# Design review: a nanobody against archaeal Rpo4

This site asks a binder to handle several kinds of chemistry at once. Methionines and prolines lie among charged side chains, across helices, loops and an N-terminal strand, so nonpolar surface must be covered without burying polar groups that have no partner. The target is Rpo4, a subunit of the archaeal DNA-directed RNA polymerase. Every structure, gain and loss described here is a computational estimate, not a measurement.

Target sequence: MEEEYVSLAEMKGLLEKEKAARGELNQEQQYSLGHASTFAKIDPAKVPALVKELMAIPMMSPFNAAKIADLQPTHLDDVRAIFAKERFSLPKEDAEKVLEIVRNHQ

Starting nanobody: QVQLVESGGGVVQAGGSLRLSCAASGSISNILKRAWYRQAPGNVRRLVAAIEIKNGRANYEDSVRGRFTISRDNAENTVSLQMNSLKPEDTAIYYCNVSQVTDGWETYIRSWGQGTQVTVSS

Predicted structure:
């Protein structure tokens, strides 16, 4: 089983969609929406396009795509740190592609 | 919806080779990449190799780099995994996987084959 990770921006979008569909959130959901709204670095509307482009990279996982959405790396060392625990090497051109993708969805 | 069928698994002695194949059919126009995963008994399913469909770029998990080669045949909508210098630790169920674009604000879906058993005897 792969690790599950939901970015702050994705959580914000999910909770906003649930609120719109049901007209209300319970107290726990409302606190979660407040936290995600305060700390998400990317507009939820941009998350699908960001993750779509990231997921084309051969060894990109859903977990690491969500971490990239949350962390918004700006330097190759930031990208390499995200992948530091992985059992594969991320080529420089793929790390540069991550940075380009992030810049294009800010 | 994409349907995936793996073939080519079997039993082989250490040092031997196998070639796995994965045929895709159905809604194949939105595929971003194809991959092979494997799951040994009692372990999580782990990514082994992947290939970006648009440009053919591939990458590998460290333990198989240099021994396994993922390749694509876009005309036949198939992806293969050539597995050389096989070791007992390569014993697992191998699954092919597709990542494709979904609608809305959700970014992708992943589709899986049924799996094919690879057993490497010492």
């Amino acid at each position: 089983m792969e690790e599950e990770y939901v970015s702050l921006a994705e959580m914000k979008g999910l909770l906003e969609k649930e609120k719109a569909a049901r007209g209300e959130l319970n107290q726990e959901q409302q606190y979660s929406l407040g936290h995600a709204s305060t700390f998400a670095k990317i507009d939820p509307a941009k998350v699908p396009a960001l993750v779509k482009e990231l997921m084309a990279i051969p060894m990109m996982s859903p977990f690491n795509a969500a971490k990239i959405a949350d962390l918004q790396p700006t330097h190759l060392d930031d990208v390499r740190a995200i992948f530091a625990k992985e059992r594969f090497s991320l080529p420089k051109e793929d790390a540069e592609k991550v940075l380009e993708i992030v810049r294009n969805h800010q | 919806q994409v349907q995936l069928v793996e073939s080519g698994g079997g039993v082989v002695q250490a040092g031997g080779s196998l070639r796995l194949s994965c045929a895709a059919s159905g809604s194949i126009s939105n595929i971003l990449k194809r991959a092979w995963y494997r799951q040994a008994p009692g372990n999580v399913r782990r990514l082994v190799a992947a290939i970006e469909i648009k440009n053919g770029r591939a990458n590998y998990e460290d333990s198989v780099r240099g021994r396994f080669t993922i390749s694509r045949d876009n005309a036949e909508n198939t992806v293969s995994l050539q597995m050389n210098s096989l070791k007992p630790e390569d014993t697992a169920i191998y699954y092919c996987n597709v990542s494709q674009v979904t609608d809305g604000w959700e970014t992708y879906i992943r589709s899986w084959g049924q799996g094919t058993q690879v057993t490497v005897s010492s």

Numbering is sequential along each chain and follows no antibody scheme. Each candidate is built on and compared with the template, meaning the best design so far, which is initially the starting nanobody. All substitutions are in the binder.

## 1. S99->G and V101->R

In CDR3, S99 grazes target M55, and V101 rests against target K52 on the same helix. The variant is one to drop, with far worse predicted binding. It yields no reliable model of the complex. Arginine may be repelled by K52, and glycine may loosen the loop, but the two effects are not separated.

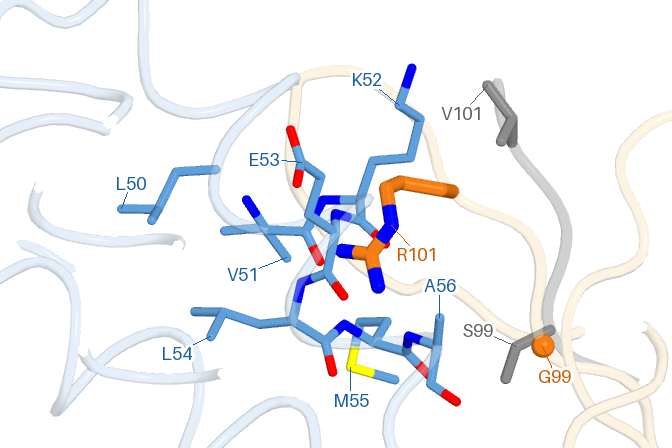
V101->R and S99->G are overlaid on the template pose near target K52 and M55, with old side chains gray, new ones orange and target residues blue. Only one of the repeated predictions is pictured each time, with dashes for its possible hydrogen bonds; only those that persist from model to model count as bonds in the text.

## 2. K33->R and I51->R

K33 in CDR1 hydrogen-bonds to the backbone of target M55, I57, P58 and M60, while I51 in CDR2 only brushes P58. With these substitutions, the binder is expected to bind far worse. Its placement becomes uncertain. Lysine's compact ammonium group plausibly fits this backbone cluster better than a broad guanidinium, although a charge at position 51 could also disturb the nanobody's fold.

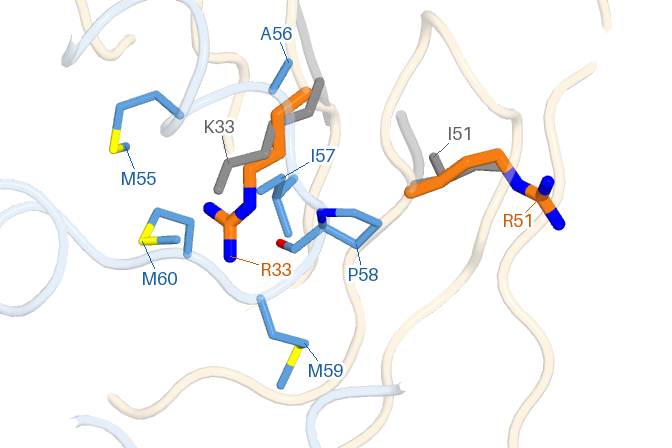
K33->R and I51->R are overlaid on the template pose beside target M55 through M60.

## 3. K33->T and R57->V

K33 supplies the same backbone hydrogen bonds, and R57 in CDR2 forms salt bridges with target E93 and D94. The prediction is a large regression from the template. No dependable pose emerges. Threonine is probably too short to reach lysine's partners, and valine cannot pair with an acid, so either could be responsible.

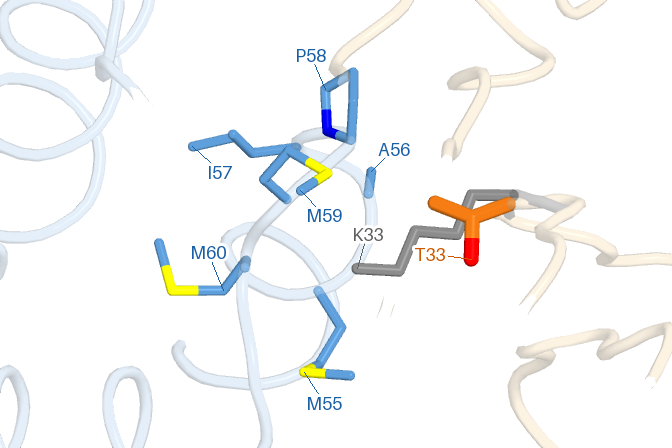
K33->T is overlaid on the template pose near target M55, I57, P58 and M60.

## 4. N59->H and T107->W

N59 in CDR2 lies against target M59 and hydrogen-bonds to the backbone of target S89; T107 in CDR3 contacts target P48. If tested, this candidate is expected to finish far behind the template. The binder cannot be placed with confidence. Histidine may miss the amide's hydrogen-bond geometry, or tryptophan may be too bulky.

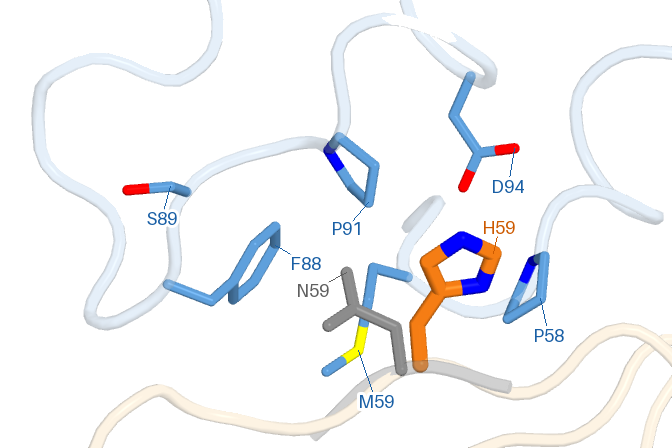
N59->H appears with target M59, S89 and P91.

## 5. S99->G and R110->N

S99 has only its marginal contact with target M55. R110, also in CDR3, pairs with target E2 and leans on target P62. This variant is dropped, as it is predicted to bind worse. Neither new residue keeps a steady contact, and binder T107 and Y108 lose target P48 and V51, respectively. The spread of these losses suggests that CDR3 is less well seated.

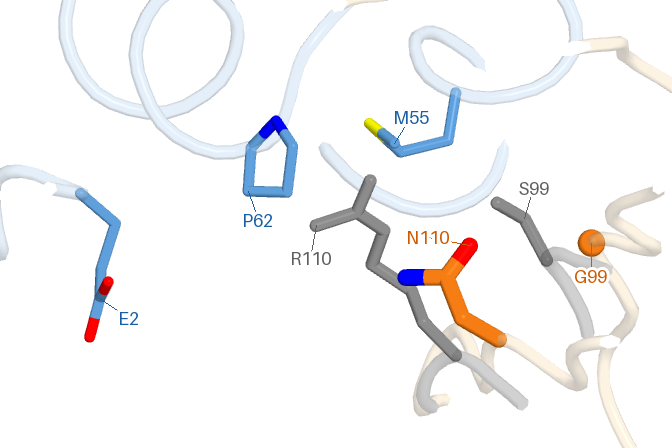
R110->N and S99->G appear with target E2, M55 and P62.

## 6. A50->Y and Y108->V

A50 in CDR2 sits against target P58, and Y108 in CDR3 covers target V51, M55 and P62. Making both substitutions is predicted to weaken binding greatly. There is no trustworthy pose to inspect. Tyrosine may crowd a space that suits a methyl group, while valine may leave the nonpolar patch underfilled.

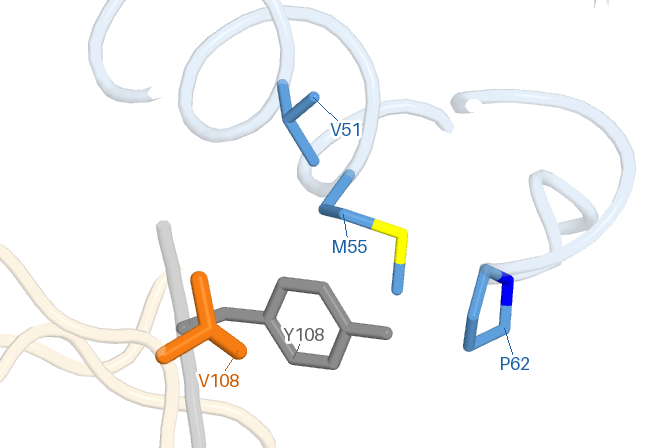
Y108->V is overlaid on the template pose against target V51, M55 and P62.

## 7. T107->S and Y108->A

These CDR3 neighbours cover adjoining surface, T107 on target P48 and Y108 on target V51, M55 and P62. The computed result is a large step back from the template. Neither smaller residue holds a consistent contact. Lost nonpolar burial is the likely cost, though its division between the two positions is unknown.

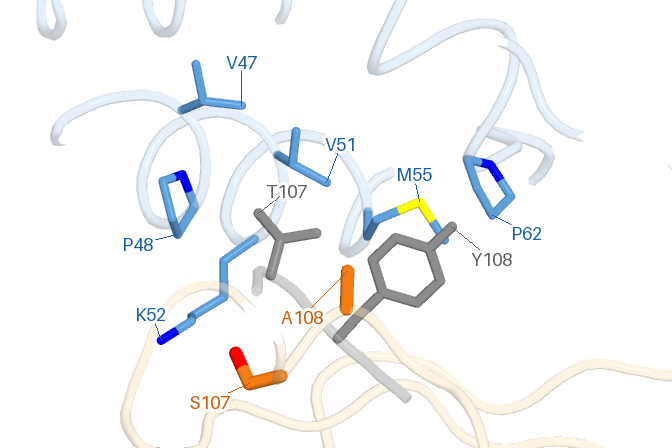
Y108->A and T107->S appear with target P48, V51, M55 and P62.

## 8. L32->W and R110->N

L32 in CDR1 lies across target K52 and A56, and R110 engages target E2 and P62. In a test, this pair is predicted to trail the template by a wide margin.

W32 keeps only K52, and N110 has no stable partner. Binder N59 gains target P91, but K33 loses its hydrogen bond to target P58, and CDR3 again releases target P48 and V51. Those last losses echo candidate 5, which suggests a link to the shared R110->N; the bulky tryptophan may add its own penalty.

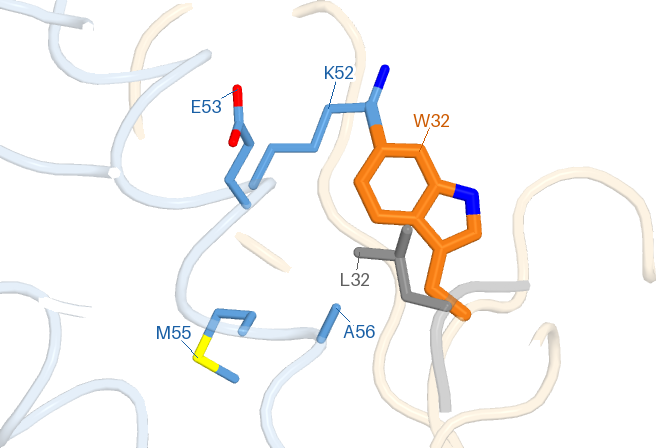
L32->W appears beside target K52, M55 and A56.

## 9. Y108->F and R110->F

Y108 contacts target V51, M55 and P62, while R110 shares P62 and makes the salt bridge to target E2. This variant is a keeper, predicted to bind better, and it becomes the template.

F108 now nestles among target M11, V51, K52 and M55, and F110 covers target V6, M55 and P62. Their backbones hydrogen-bond to those of target V6 and E4, respectively, as paired strands do. Binder R45 picks up target E2, L32 adds target M55, and N59 adds target P91. In exchange, K33 lets go of target P58 and T107 leaves target P48.

The phenyl rings probably fill the hydrophobic patch in a way that aligns CDR3 with the target's strand. The credit belongs to the pair, since neither substitution is tried alone.

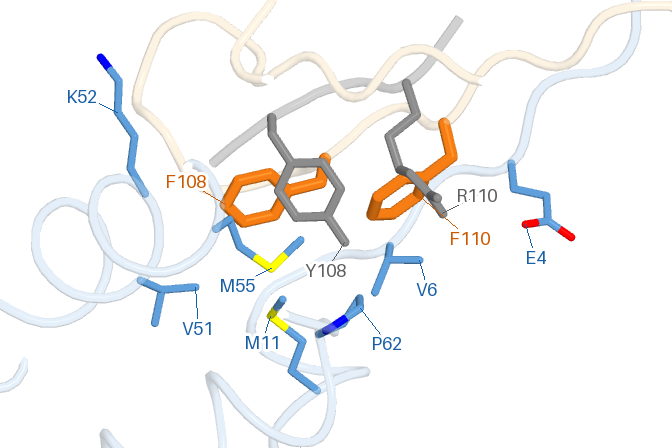
Y108->F and R110->F appear with target E4, V6, M11, V51, M55 and P62.

## 10. S99->K and T107->I

In the new template, S99 has no regular partner and T107 rests on target Y5. If these substitutions are made, modelled binding is far weaker. The complex has no reliable pose. Lysine may force bulk and charge into the base of CDR3, or isoleucine may sit poorly beside the target's strand.

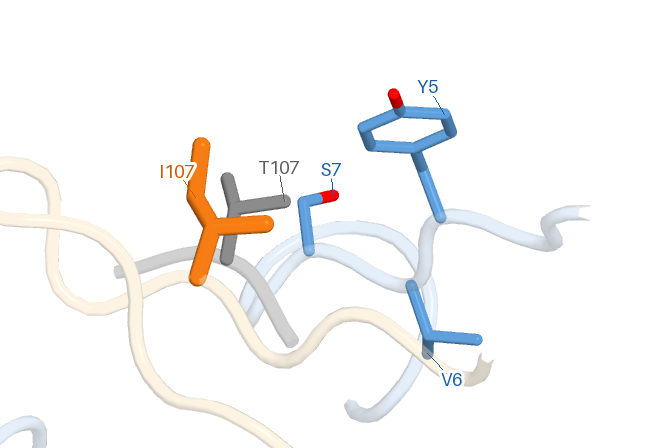
T107->I is overlaid on the template pose beside target Y5, V6 and S7.

## 11. I51->V and N59->R

I51 skims target P58. N59 touches target M59 and P91 and hydrogen-bonds to the backbone of target S89. This candidate registers as a large predicted regression.

V51 makes no steady contact. R59 reaches target P58, M59 and P91 and forms salt bridges with target E93 and D94, while K33 regains P58. However, the S89 hydrogen bond disappears, binder R57 loses D94, and binder D62 loses its packing against target R87 and F88. The new salt bridges may simply displace interactions that are worth more.

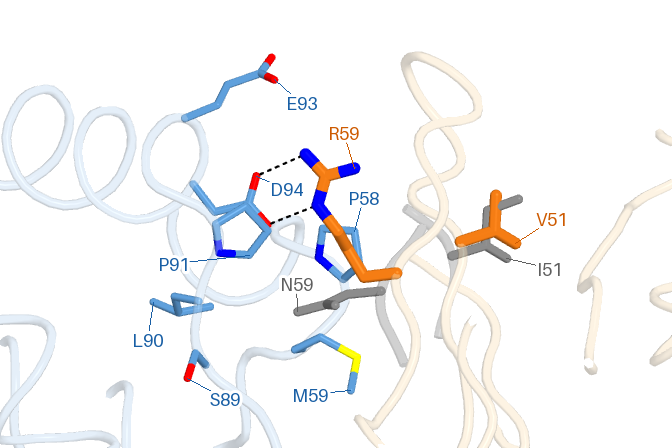
N59->R and I51->V appear with target P58, S89, P91, E93 and D94.

## 12. N55->D and S99->K

N55 in CDR2 just reaches target K97, and S99 has no consistent contact. If tested, the candidate is expected to fall far short of the template. It gives no credible pose. Candidate 10 shares both S99->K and this outcome, which casts suspicion on the lysine without isolating it.

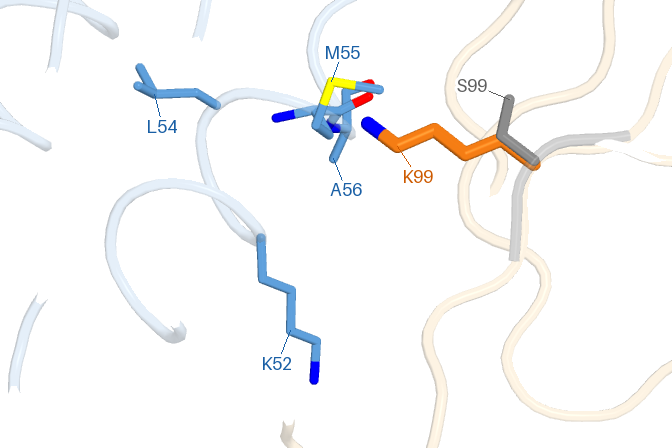
S99->K is overlaid on the template pose near target K52 and M55.

## 13. E52->L and G104->R

E52 in CDR2 contacts target A56 and P58 and forms a salt bridge with target K97; G104 in CDR3 grazes target P48. The variant is set aside, with weaker predicted binding.

L52 preserves the packing but not the salt bridge, and R104 finds no lasting partner. The pose shifts: binder K33 and R57 gain target P58, while L32 loses target K52, K33 loses its packing on target M55, and R45 loses target E2. The original charge pair may help position the binder, although replacing a loop glycine could also cause the shift.

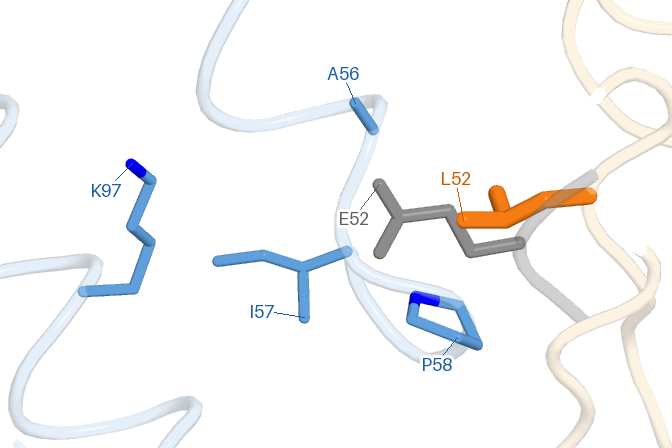
E52->L appears with target A56, P58 and K97.

## 14. N55->M and F110->M

N55 sits at the fringe of target K97. F110 covers target V6, M55 and P62 and pairs with the backbone of target E4. With methionine at both positions, the binder is predicted to bind far worse.

Binder M55 has no steady contact, and M110 retains only P62. Although K33 regains target P58, F108 loses target M11, L32 loses target A56, and R45 loses target E2. Hydrophobicity alone seems insufficient at position 110, where a rigid ring may support the strand pairing.

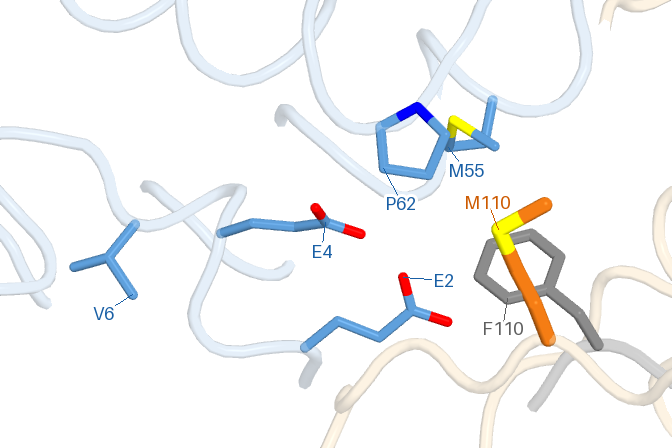
F110->M appears with target E4, V6, M55 and P62.

## 15. R57->L and S111->N

R57 pairs with target D94, and S111 in CDR3 lightly touches target E2 and E3. The modelled outcome is a steep decline from the template. No pose can be trusted. Leucine cannot preserve the salt bridge, which is a plausible cause, but asparagine might also disturb the neighbouring strand pairing.

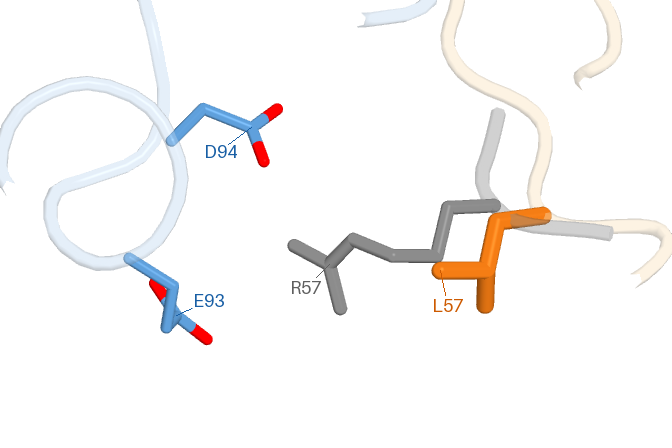
R57->L appears near target E93 and D94.

## 16. R57->S and F108->S

R57 holds target D94, while F108 sits among target M11, V51, K52 and M55 and bonds to the backbone of target V6. A test is expected to put this candidate far behind the template. Its binding mode is unresolved. Serine offers neither the charge nor the nonpolar surface, so both regions probably suffer.

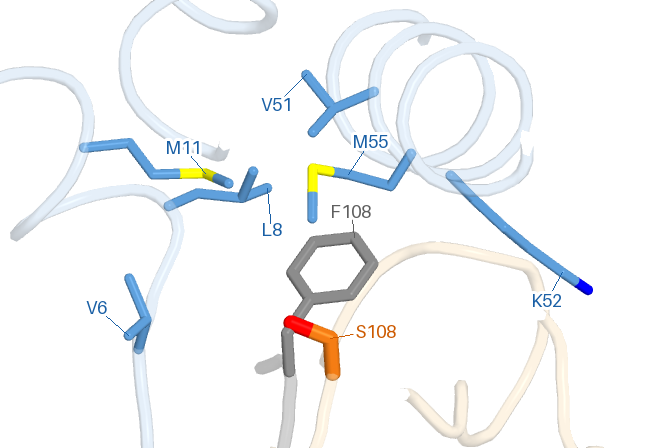
F108->S is overlaid on the template pose among target V6, M11, V51 and M55.

## 17. G104->N and I109->L

In CDR3, G104 brushes target P48, and I109 lies against target E3 and Y5. This variant is dropped for worse computed binding. L109 keeps the same partners and N104 has no steady one, so the contacts do not explain the result. Glycine's flexibility or isoleucine's preference for strands may matter.

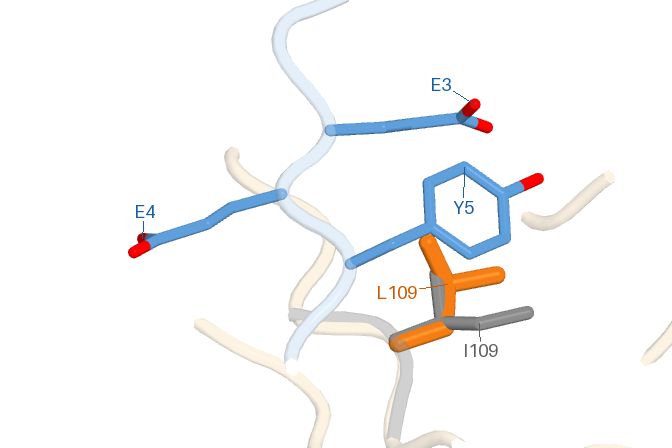
I109->L appears beside target E3, E4 and Y5.

## 18. E106->P and T107->I

E106 in CDR3 touches target L8 and shares a backbone hydrogen bond with it; T107 rests on target Y5. Once both are replaced, the binder is expected to bind far worse.

P106 loses L8, and I107 contacts target P48 instead of Y5. Binder W105 moves from target P48 to L14, K33 regains target P58, and E52 and N59 lose target P58 and P91, respectively. Proline restricts the backbone and lacks an amide hydrogen, so it may unravel this end of the pairing. T107->I, also present in candidate 10, may contribute.

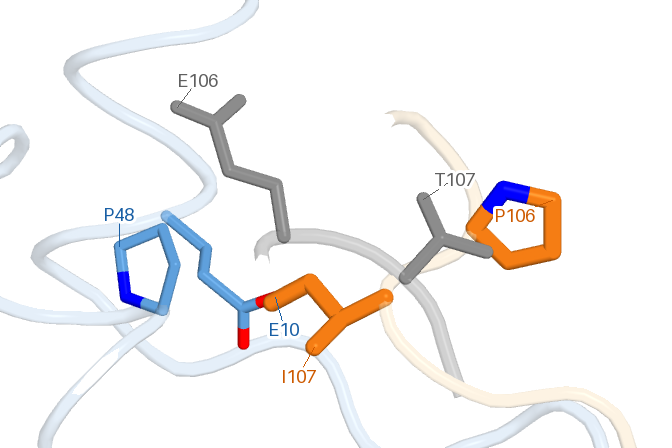
T107->I and E106->P appear near target E10 and P48, with the template overlaid on the new pose.

## 19. N55->D and W105->G

N55 makes glancing contact with target K97, and W105 in CDR3 lies against target P48, A49 and K52. The variant is a keeper, with better predicted binding, and both substitutions are carried forward.

D55 forms a salt bridge with K97, while G105 only skims target L8 and P48. The added charge pair may outweigh the lost packing, or glycine may let the loop turn more easily; neither effect is isolated. The result also adds to the suspicion that S99->K is the liability in candidate 12.

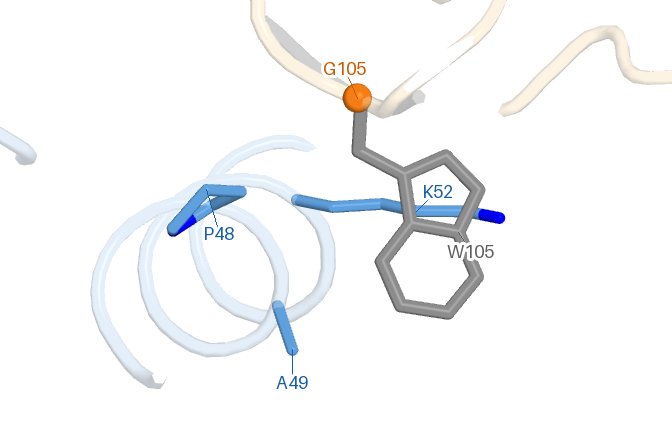
W105->G appears near target P48, A49 and K52.

## The resulting design

The best design overall is candidate 19, which differs from the start by N55->D, W105->G, Y108->F and R110->F. It is predicted to bind better than the starting nanobody, and its interface is modelled with confidence.

Final sequence: QVQLVESGGGVVQAGGSLRLSCAASGSISNILKRAWYRQAPGNVRRLVAAIEIKDGRANYEDSVRGRFTISRDNAENTVSLQMNSLKPEDTAIYYCNVSQVTDGGETFIFSWGQGTQVTVSS

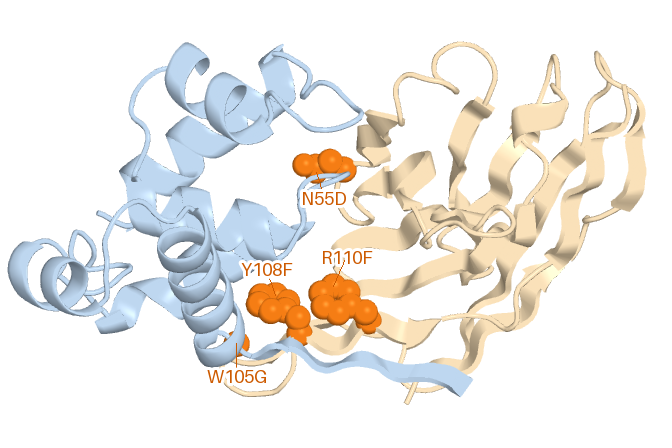
The final complex is shown with the target pale blue, the binder pale orange and the side chains that differ from the start as orange spheres.

## What Rpo4 wants from a binder

The predictions favor a CDR3 that runs alongside the target's N-terminal strand. Binder E106, F108, F110 and the adjacent framework residue W112 make backbone hydrogen bonds with target L8, V6, E4 and E2, respectively. Phenylalanines at 108 and 110 are the best combination tried for covering target V6, M11, V51, M55 and P62, while the beta-branched T107 and I109 lie against target Y5.

Around this core, the models favor precisely placed polar groups. Binder K33 bonds to the backbone of target M55, I57 and M60, and N59 to that of target S89. Acids at binder positions 52 and 55 meet target K97, and R57 meets target D94. Modest nonpolar side chains at binder positions 32 and 50 suit the target helix and P58.

Because every candidate carries two substitutions, rules for single positions remain inferences. Within that limit, the predictions argue against small residues at binder position 108, asparagine or methionine at 110, proline at 106, lysine at 99, large aromatics at 32 or 50, and replacing K33, R57, N59 or G104. They favor new charge pairs that leave the existing backbone hydrogen bonds and aromatic core intact.